# Tuning a nanobody against a DUF1841 family protein

The starting design is a 114-residue nanobody whose three CDR loops rest against a largely helical surface of a DUF1841 family protein from Pseudomonadota.

Target sequence: MNKYNPLKATEPEEWLACDESERMALINRFHLDSCADVPEGAENMHATVHLIVENQLAEGFESVSAAISKLVFQGMDRHEAIHAVGAVLSEEMFELYRGSNAQWDQNKYDKRLDKLSAMRWRKGKW

Starting nanobody: QVQLVESGGGLVQAGGSLRLSCAASGSIAYALLPGWYRQAPGKQRELVAAIIVDGSINYADSVKGRFTLSRDNAKNTVYLQMNSLKPEDTAVYYCNVFHTREYWGQGTQVTVSS

Here is the predicted structure of the unmutated complex.
């Protein structure tokens, strides 16, 4: 794999054949090449969210693939859909480590992904 | 896949120190929220320390000033330095990371005698 494009689905076997540092380098190159509008000071976290969501898709997490497919069907491009899933992921992880939850709650993550929609995302109600 | 193996537990006198290590297969440089949890018999697992998403370290109030979390990405290892140990620190300590999914180590026993 010589280029990452979040607008298009990756081939799972090709993605998983890259080591983690190579996957991260591909994501960072996309960010630089596209001049993506990433909030200042959030560049590493933004790229890390891409990495995790793409890994979940490649490893066959049905809740993630269903959420991405739904959002794209509703008119979002795949890149923005990754951001929407990534926002849910990030919030659940923040809650875990702020002492709100003792353990990762996969059912809660899956339920929040199921509630995602293009309308909820645009209105900030995700 | 990430596999986590804890080490460094054992029996120590109150006021003593231990250093726990969590060796990971795979790179933890890209893992979110590496940290340590503990569970005493009959109690719920509780957070001890974790690196949170902004890079700061969240410590449980009961361990602040006594425990120090660090990581060495070159060795794929997360450390917990535990100083001024108390009998109430007695528990099984678990390493936890989030990398695609949540991963837990097998746990290492820490026993602090009075």
């Amino acid at each position: 794999m010589n280029k990452y494009n979040p607008l298009k689905a990756t081939e799972p076997e090709e993605w998983l054949a890259c080591d983690e540092s190579e996957r991260m380098a591909l994501i960072n190159r996309f960010h630089l090449d596209s001049c993506a509008d990433v909030p200042e000071g959030a560049e590493n976290m933004h790229a890390t969210v891409h990495l995790i969501v793409e890994n979940q898709l490649a490893e066959g997490f049905e809740s993630v693939s269903a959420a991405i497919s739904k959002l794209v069907f509703q008119g979002m491009d795949r890149h923005e859909a990754i951001h929407a899933v990534g926002a849910v992921l990030s919030e659940e992880m923040f809650e875990l480590y702020r002492g709100s939850n003792a353990q990762w709650d996969q059912n809660k993550y899956d339920k929040r992904l199921d509630k995602l929609s293009a309308m909820r995302w645009r209105k900030g109600k995700w | 896949q990430v596999q986590l193996v804890e080490s460094g537990g054992g029996l120590v006198q109150a006021g003593g120190s231990l250093r726990l290590s969590c060796a990971a297969s795979g790179s933890i440089a890209y893992a979110l929220l590496p940290g340590w949890y503990r569970q005493a018999p009959g109690k719920q697992r509780e957070l001890v320390a974790a690196i949170i998403v902004d890079g700061s370290i969240n410590y449980a109030d009961s361990v602040k000033g006594r425990f120090t979390l660090s990581r060495d990405n070159a060795k794929n290892t997360v450390y917990l330095q535990m100083n001024s140990l108390k009998p109430e620190d007695t528990a099984v300590y678990y390493c936890n990371v989030f990398h695609t999914r949540e991963y837990w180590g097998q746990g290492t026993q820490v026993t602090v005698s009075s």

CDR1 lies across the target's helices, CDR2 and nearby framework residues surround target Tyr97, and CDR3 reaches target Glu20, Phe61 and Trp104. Numbering is sequential along each chain.

All structures and binding outcomes here are computed, not measured. Each design is built on and compared with the parent, the best design so far.

## T100L

Q: Thr100 in CDR3 touches target Asn55, Glu59 and Phe61, and its backbone hydrogen-bonds to Gln56. What is the call on T100L: keep, cut, or indifferent?

A: Cut; predicted binding worsens. No reliable pose emerges, perhaps because leucine is too long for this spot.

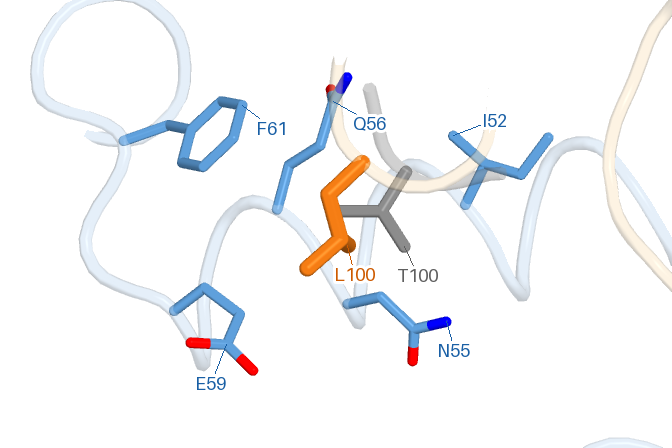
T100L, with the old side chain gray, the new one orange, and target residues including Asn55, Gln56 and Phe61 blue. Throughout, dashed lines are the polar contacts of just the one model drawn; the description keeps to bonds found in a majority of the models.

## F98I

Q: Phe98 in CDR3 sits among target Ile52, Leu89, Met93 and Trp104. Would I regret ordering F98I?

A: Probably; modelled binding gets worse and the placement is uncertain. Isoleucine may fill this hydrophobic patch less fully than a ring.

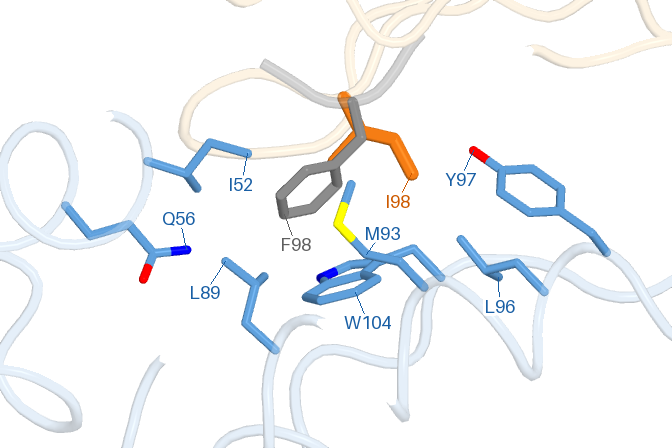
F98I beside target Ile52, Leu89, Met93 and Trp104.

## E102F

Q: Glu102 in CDR3 leans on target Trp104 and hydrogen-bonds to its backbone. Does E102F enhance predicted affinity over the parent?

A: No, predicted affinity is diminished, and no clear pose forms. The bulky ring may be hard to accommodate.

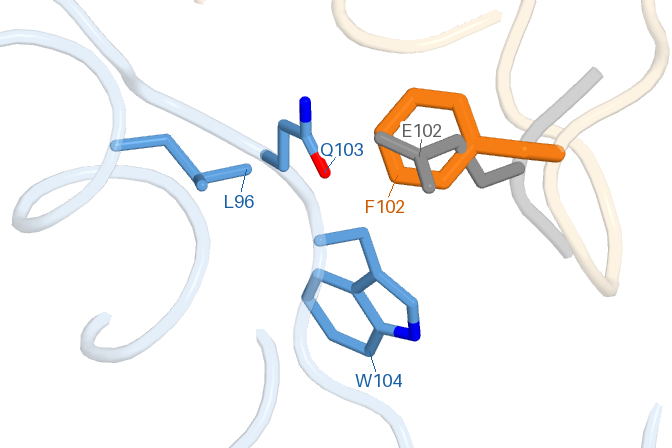
E102F near target Gln103 and Trp104.

## I52L+T100V

Q: Binder Ile52, in CDR2, touches target Tyr97, while binder Thr100 meets target Asn55, Glu59 and Phe61. Is I52L+T100V a gain, loss, or wash?

A: A predicted wash, so the parent stays. Both replacements keep their neighbours, plausibly because their sizes are similar, though binder Tyr37 and Asn96 lose contact with target Tyr97.

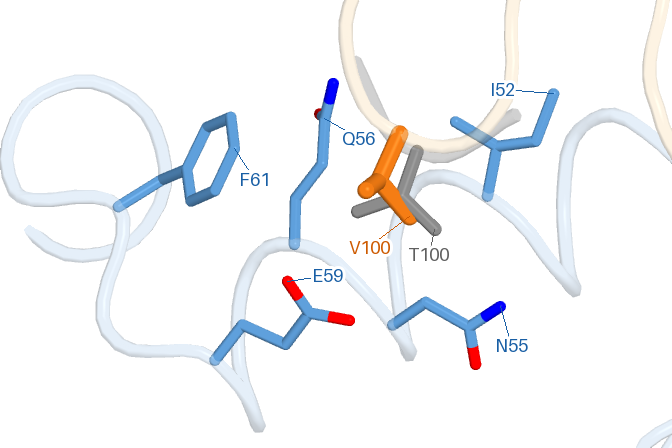
T100V beside target Asn55, Gln56, Glu59 and Phe61.

## A29E+I52L

Q: Ala29 in CDR1 makes no lasting target contact, and binder Ile52 rests on target Tyr97. Give me a call on A29E+I52L: keep, cut, or indifferent?

A: Keep; predicted binding improves, and this becomes the parent. Glu29 finds no steady partner, and Leu52 still touches Tyr97. Binder Leu33 trades target Tyr97 for Leu96, binder Tyr37 also leaves Tyr97, and binder Trp104 meets target Gln103. These contacts do not clearly explain the gain, and neither change is isolated.

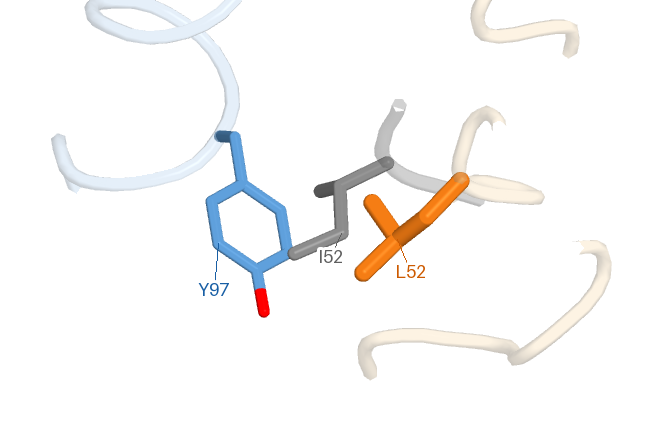
I52L next to target Tyr97.

## H99K

Q: His99 in CDR3 touches and hydrogen-bonds to target Glu20. Is H99K something I'd regret ordering?

A: No, it improves computed binding and is carried forward. Lys99 forms a salt bridge with Glu20, and binder Thr100 gains a hydrogen bond to target Glu59. A full positive charge probably suits Glu20 better than a mostly neutral histidine does.

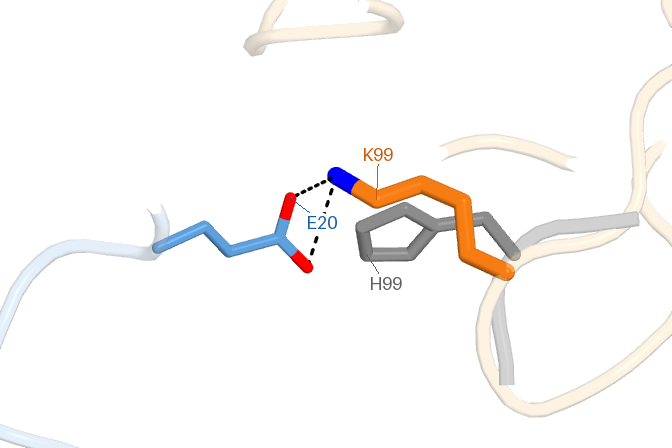
H99K next to target Glu20.

## L32M

Q: Leu32 in CDR1 lies against target Ile52 and Met93. Does L32M show enhanced predicted affinity?

A: No, the prediction is comparable, so leucine stays. Met32 also reaches target Met45 and Thr48, but the cost of ordering its flexible chain may offset that.

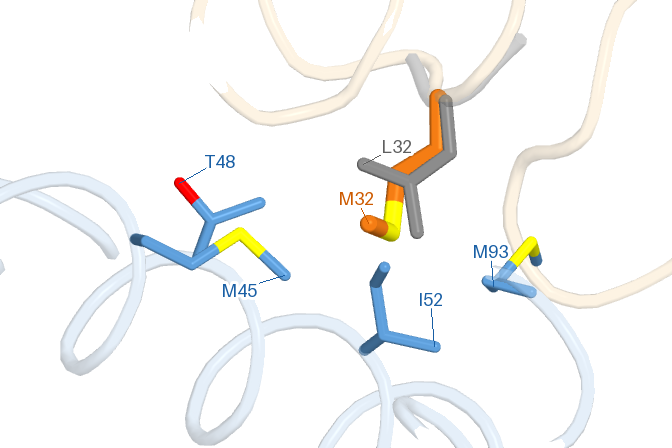
L32M among target Met45, Thr48, Ile52 and Met93.

## Y30Q+R101K

Q: Tyr30 in CDR1 covers target Glu20, Met24 and Leu51, and Arg101 in CDR3 touches target Phe61. Quick check on Y30Q+R101K: gain, loss, or wash?

A: A large predicted loss, with no dependable pose. Removing the aromatic ring may matter, but either change could be responsible.

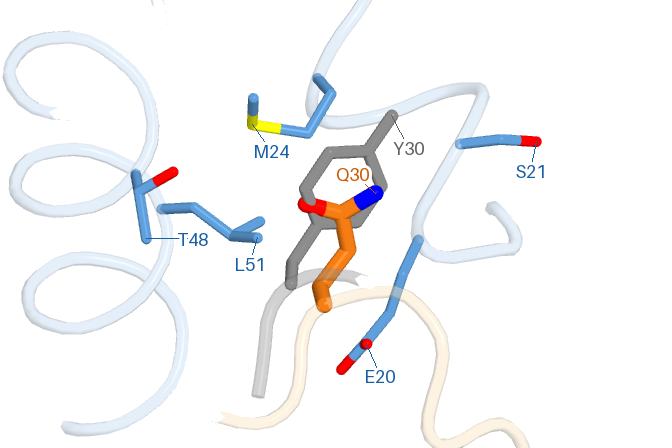
Y30Q beside target Glu20, Met24 and Leu51.

## L33S+R101W

Q: Leu33 in CDR1 contacts target Met93 and Leu96, and binder Arg101 lies against target Phe61. For L33S+R101W, is it keep, cut, or indifferent?

A: Cut; modelled binding worsens sharply, and the nanobody cannot be placed reliably. Serine may give up hydrophobic packing, tryptophan may crowd its neighbours, or both.

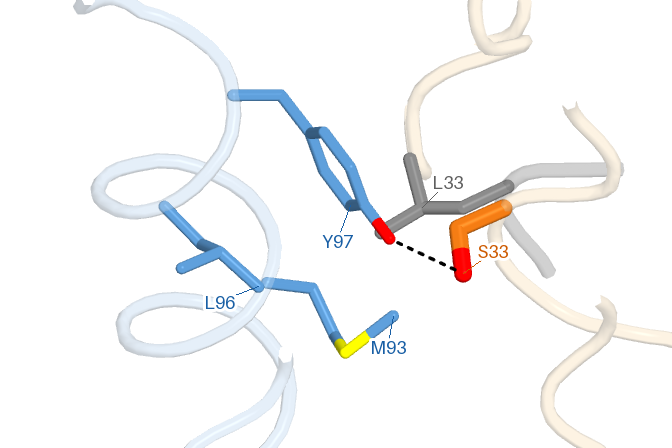
L33S near target Met93, Leu96 and Tyr97.

## L32F

Q: Binder Leu32 still touches target Ile52 and Met93. Would I regret ordering L32F?

A: Probably; predicted binding gets worse. Phe32 adds target Met45 and Thr48, just as methionine does, but its rigid ring may fit awkwardly. Touching more residues does not guarantee a better fit.

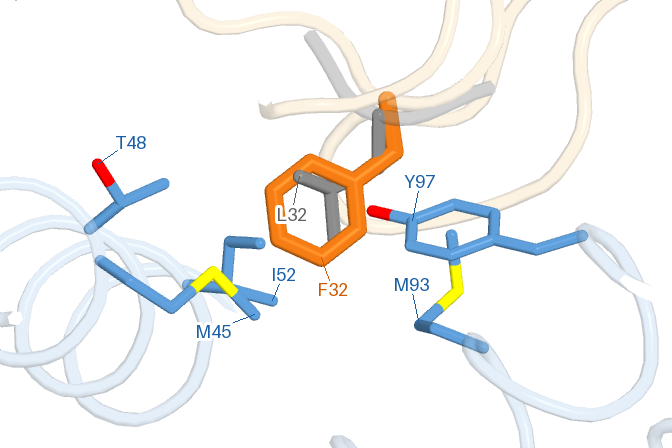
L32F among target Met45, Thr48, Ile52 and Met93.

## F98I on the current parent

Q: Binder Phe98 now contacts target Leu89, Met93 and Trp104. Does F98I enhance predicted affinity in this setting?

A: No, predicted affinity is greatly diminished, again without a trustworthy pose. Losses on two different parents suggest that this patch needs the ring's broad surface.

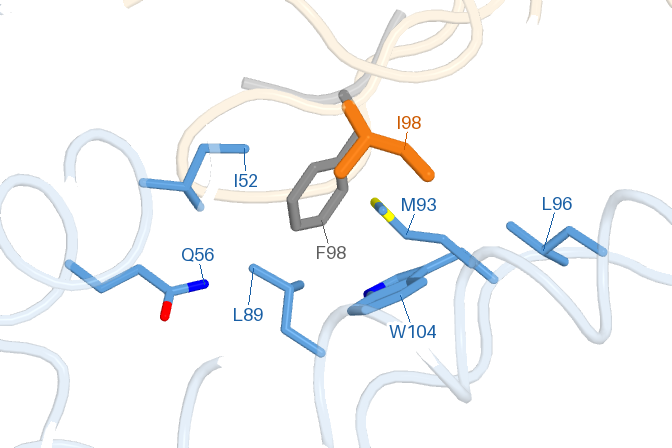
F98I beside target Leu89, Met93 and Trp104.

## T100K

Q: Binder Thr100 touches target Asn55 and Phe61 and hydrogen-bonds to Gln56 and Glu59. Is T100K a gain, loss, or wash?

A: A large computed loss, with the pose unresolved. Although Glu59 offers an opposite charge, lysine, like leucine, is probably too long here.

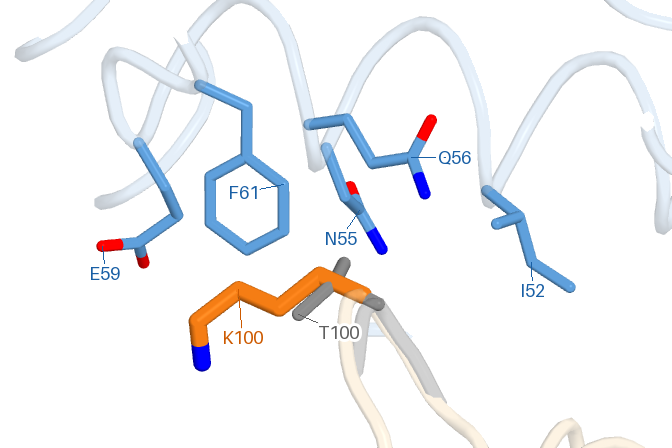
T100K beside target Asn55, Gln56, Glu59 and Phe61.

## K99R

Q: Binder Lys99 forms a salt bridge with target Glu20. What is the call on K99R: keep, cut, or indifferent?

A: Cut; predicted binding worsens. Arg99 keeps the bridge, but binder Leu33 loses target Leu96. Charge alone seems insufficient, and arginine's broader tip may disturb the fit.

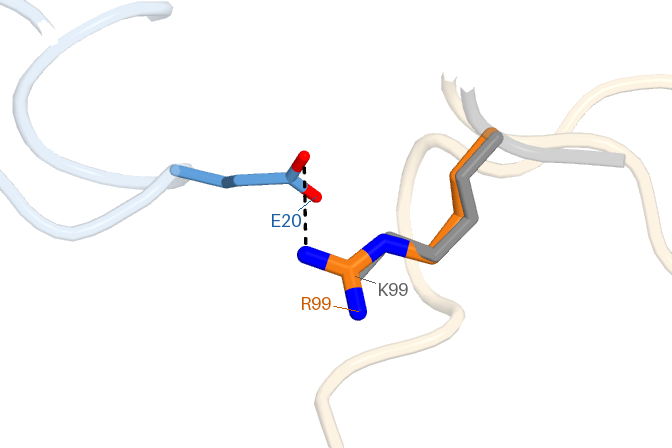
K99R next to target Glu20.

## Y30F

Q: Binder Tyr30 rests on target Glu20, Met24 and Leu51. Is Y30F something I'd regret ordering?

A: Not really; modelled binding is about unchanged, and tyrosine stays. Phe30 keeps those contacts and adds target Ser21, suggesting that the hydroxyl contributes little.

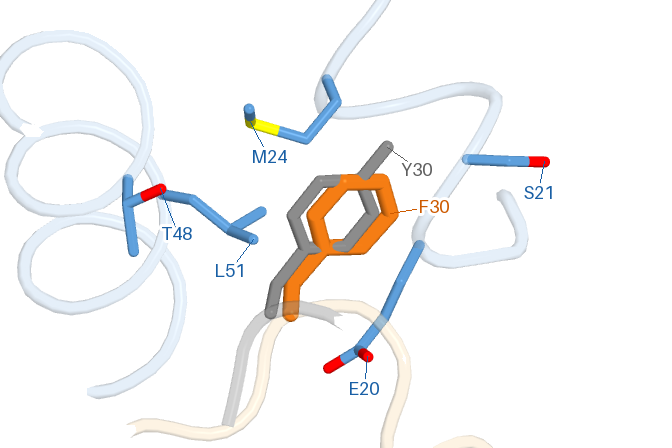
Y30F beside target Glu20, Ser21, Met24 and Leu51.

## Y30N+N58L

Q: Binder Tyr30 covers target Glu20, Met24 and Leu51, while Asn58 in CDR2 hydrogen-bonds to the backbone of target Tyr97. Does Y30N+N58L enhance predicted affinity?

A: No, predicted affinity falls steeply, and no convincing pose appears. The design removes both a ring and a hydrogen-bonding side chain, so the blame cannot be assigned.

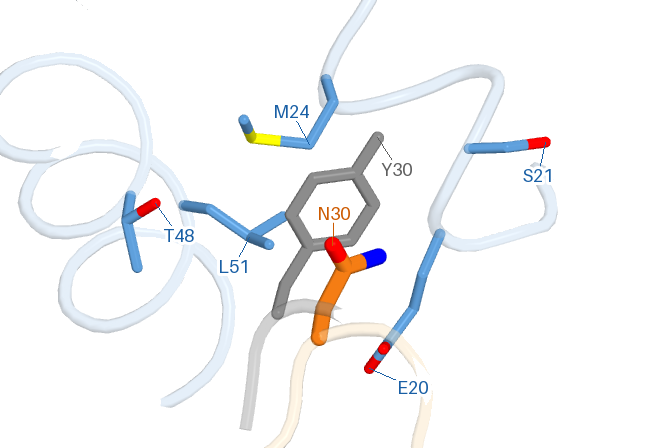
Y30N beside target Glu20, Met24 and Leu51.

## E102S

Q: Binder Glu102 still touches target Trp104 and bonds to its backbone. Quick check on E102S: gain, loss, or wash?

A: A predicted gain, making this the parent. Ser102 keeps the contact without the hydrogen bond. Given the loss with phenylalanine, a small, uncharged side chain may sit most comfortably here.

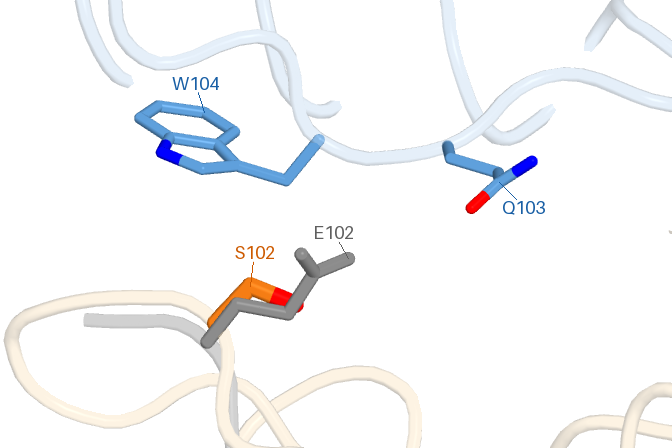
E102S near target Gln103 and Trp104.

## T100V

Q: Binder Thr100 nestles against target Asn55, Gln56, Glu59 and Phe61, hydrogen-bonding to Gln56 and Glu59. For T100V alone, is it keep, cut, or indifferent?

A: Indifferent; computed binding is flat, and the parent stays. Valine loses the Glu59 bond but retains the packing and the backbone bond to Gln56. A compact, branched shape seems to matter more than the hydroxyl.

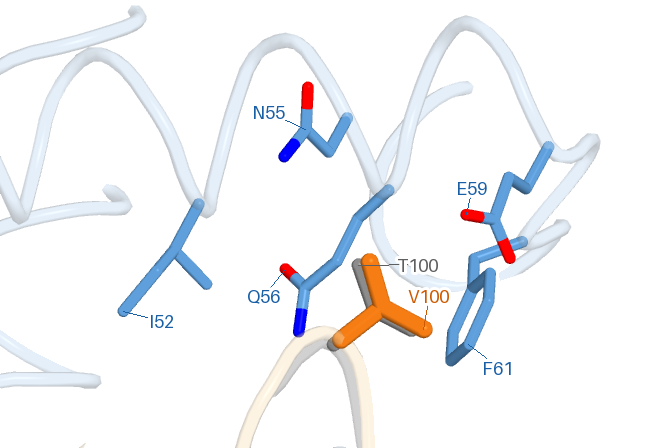
T100V beside target Asn55, Gln56, Glu59 and Phe61.

## P34S+T100V

Q: Pro34 in CDR1 has no persistent target contact, and binder Thr100 meets target Asn55, Gln56, Glu59 and Phe61. Would I regret ordering P34S+T100V?

A: No, it greatly improves predicted binding, and both changes are kept. Ser34 has no steady partner and Val100 again lacks the Glu59 bond, but the pose shifts. Binder Leu32 gains target Thr48 and Val49, and binder Tyr37 moves its hydrogen bond from the backbone of target Ala102 to that of Leu96. Since T100V alone is flat, P34S appears decisive, at least alongside valine. Replacing proline may let CDR1 settle differently.

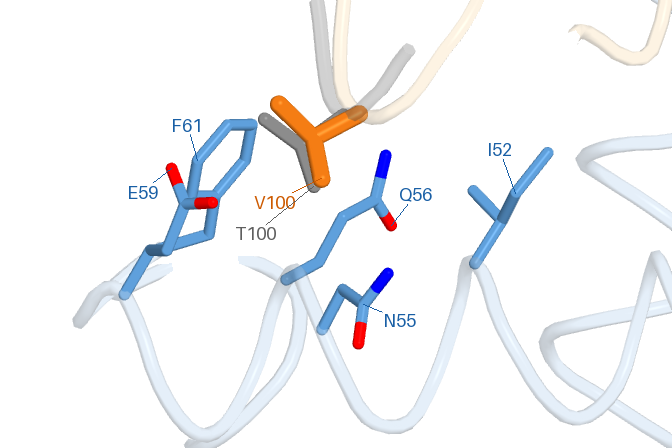
T100V among target Ile52, Asn55, Gln56, Glu59 and Phe61.

## A29E+P34S+I52L+H99K+T100V+E102S

The best design overall carries these six changes. Its interface is modelled with confidence, and its predicted binding is far better than the starting design's.

Final nanobody: QVQLVESGGGLVQAGGSLRLSCAASGSIEYALLSGWYRQAPGKQRELVAAILVDGSINYADSVKGRFTLSRDNAKNTVYLQMNSLKPEDTAVYYCNVFKVRSYWGQGTQVTVSS

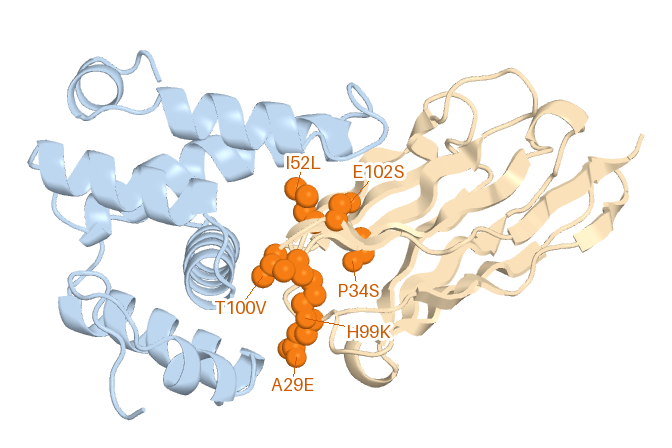
The final complex, with the target pale blue, the binder pale orange, and side chains that differ from the start as orange spheres.

## What this target wants from a binder

In CDR3, the predictions favor an aromatic ring at 98 against target Leu89 and Trp104, and lysine at 99 paired with target Glu20. They favor compact valine or threonine at 100 beside target Gln56, and a small serine at 102 against target Trp104.

In CDR1, they favor tyrosine or phenylalanine at 30, leucine or methionine at 32, and serine over proline at 34, seen only with Val100. Binder Leu33, Asn58 and Arg101 are prudent to retain, as are Glu29 and Leu52, though the evidence for each comes from paired changes.

The predictions disfavor long side chains at binder position 100, phenylalanine at 32 or 102, isoleucine at 98, and arginine in place of Lys99.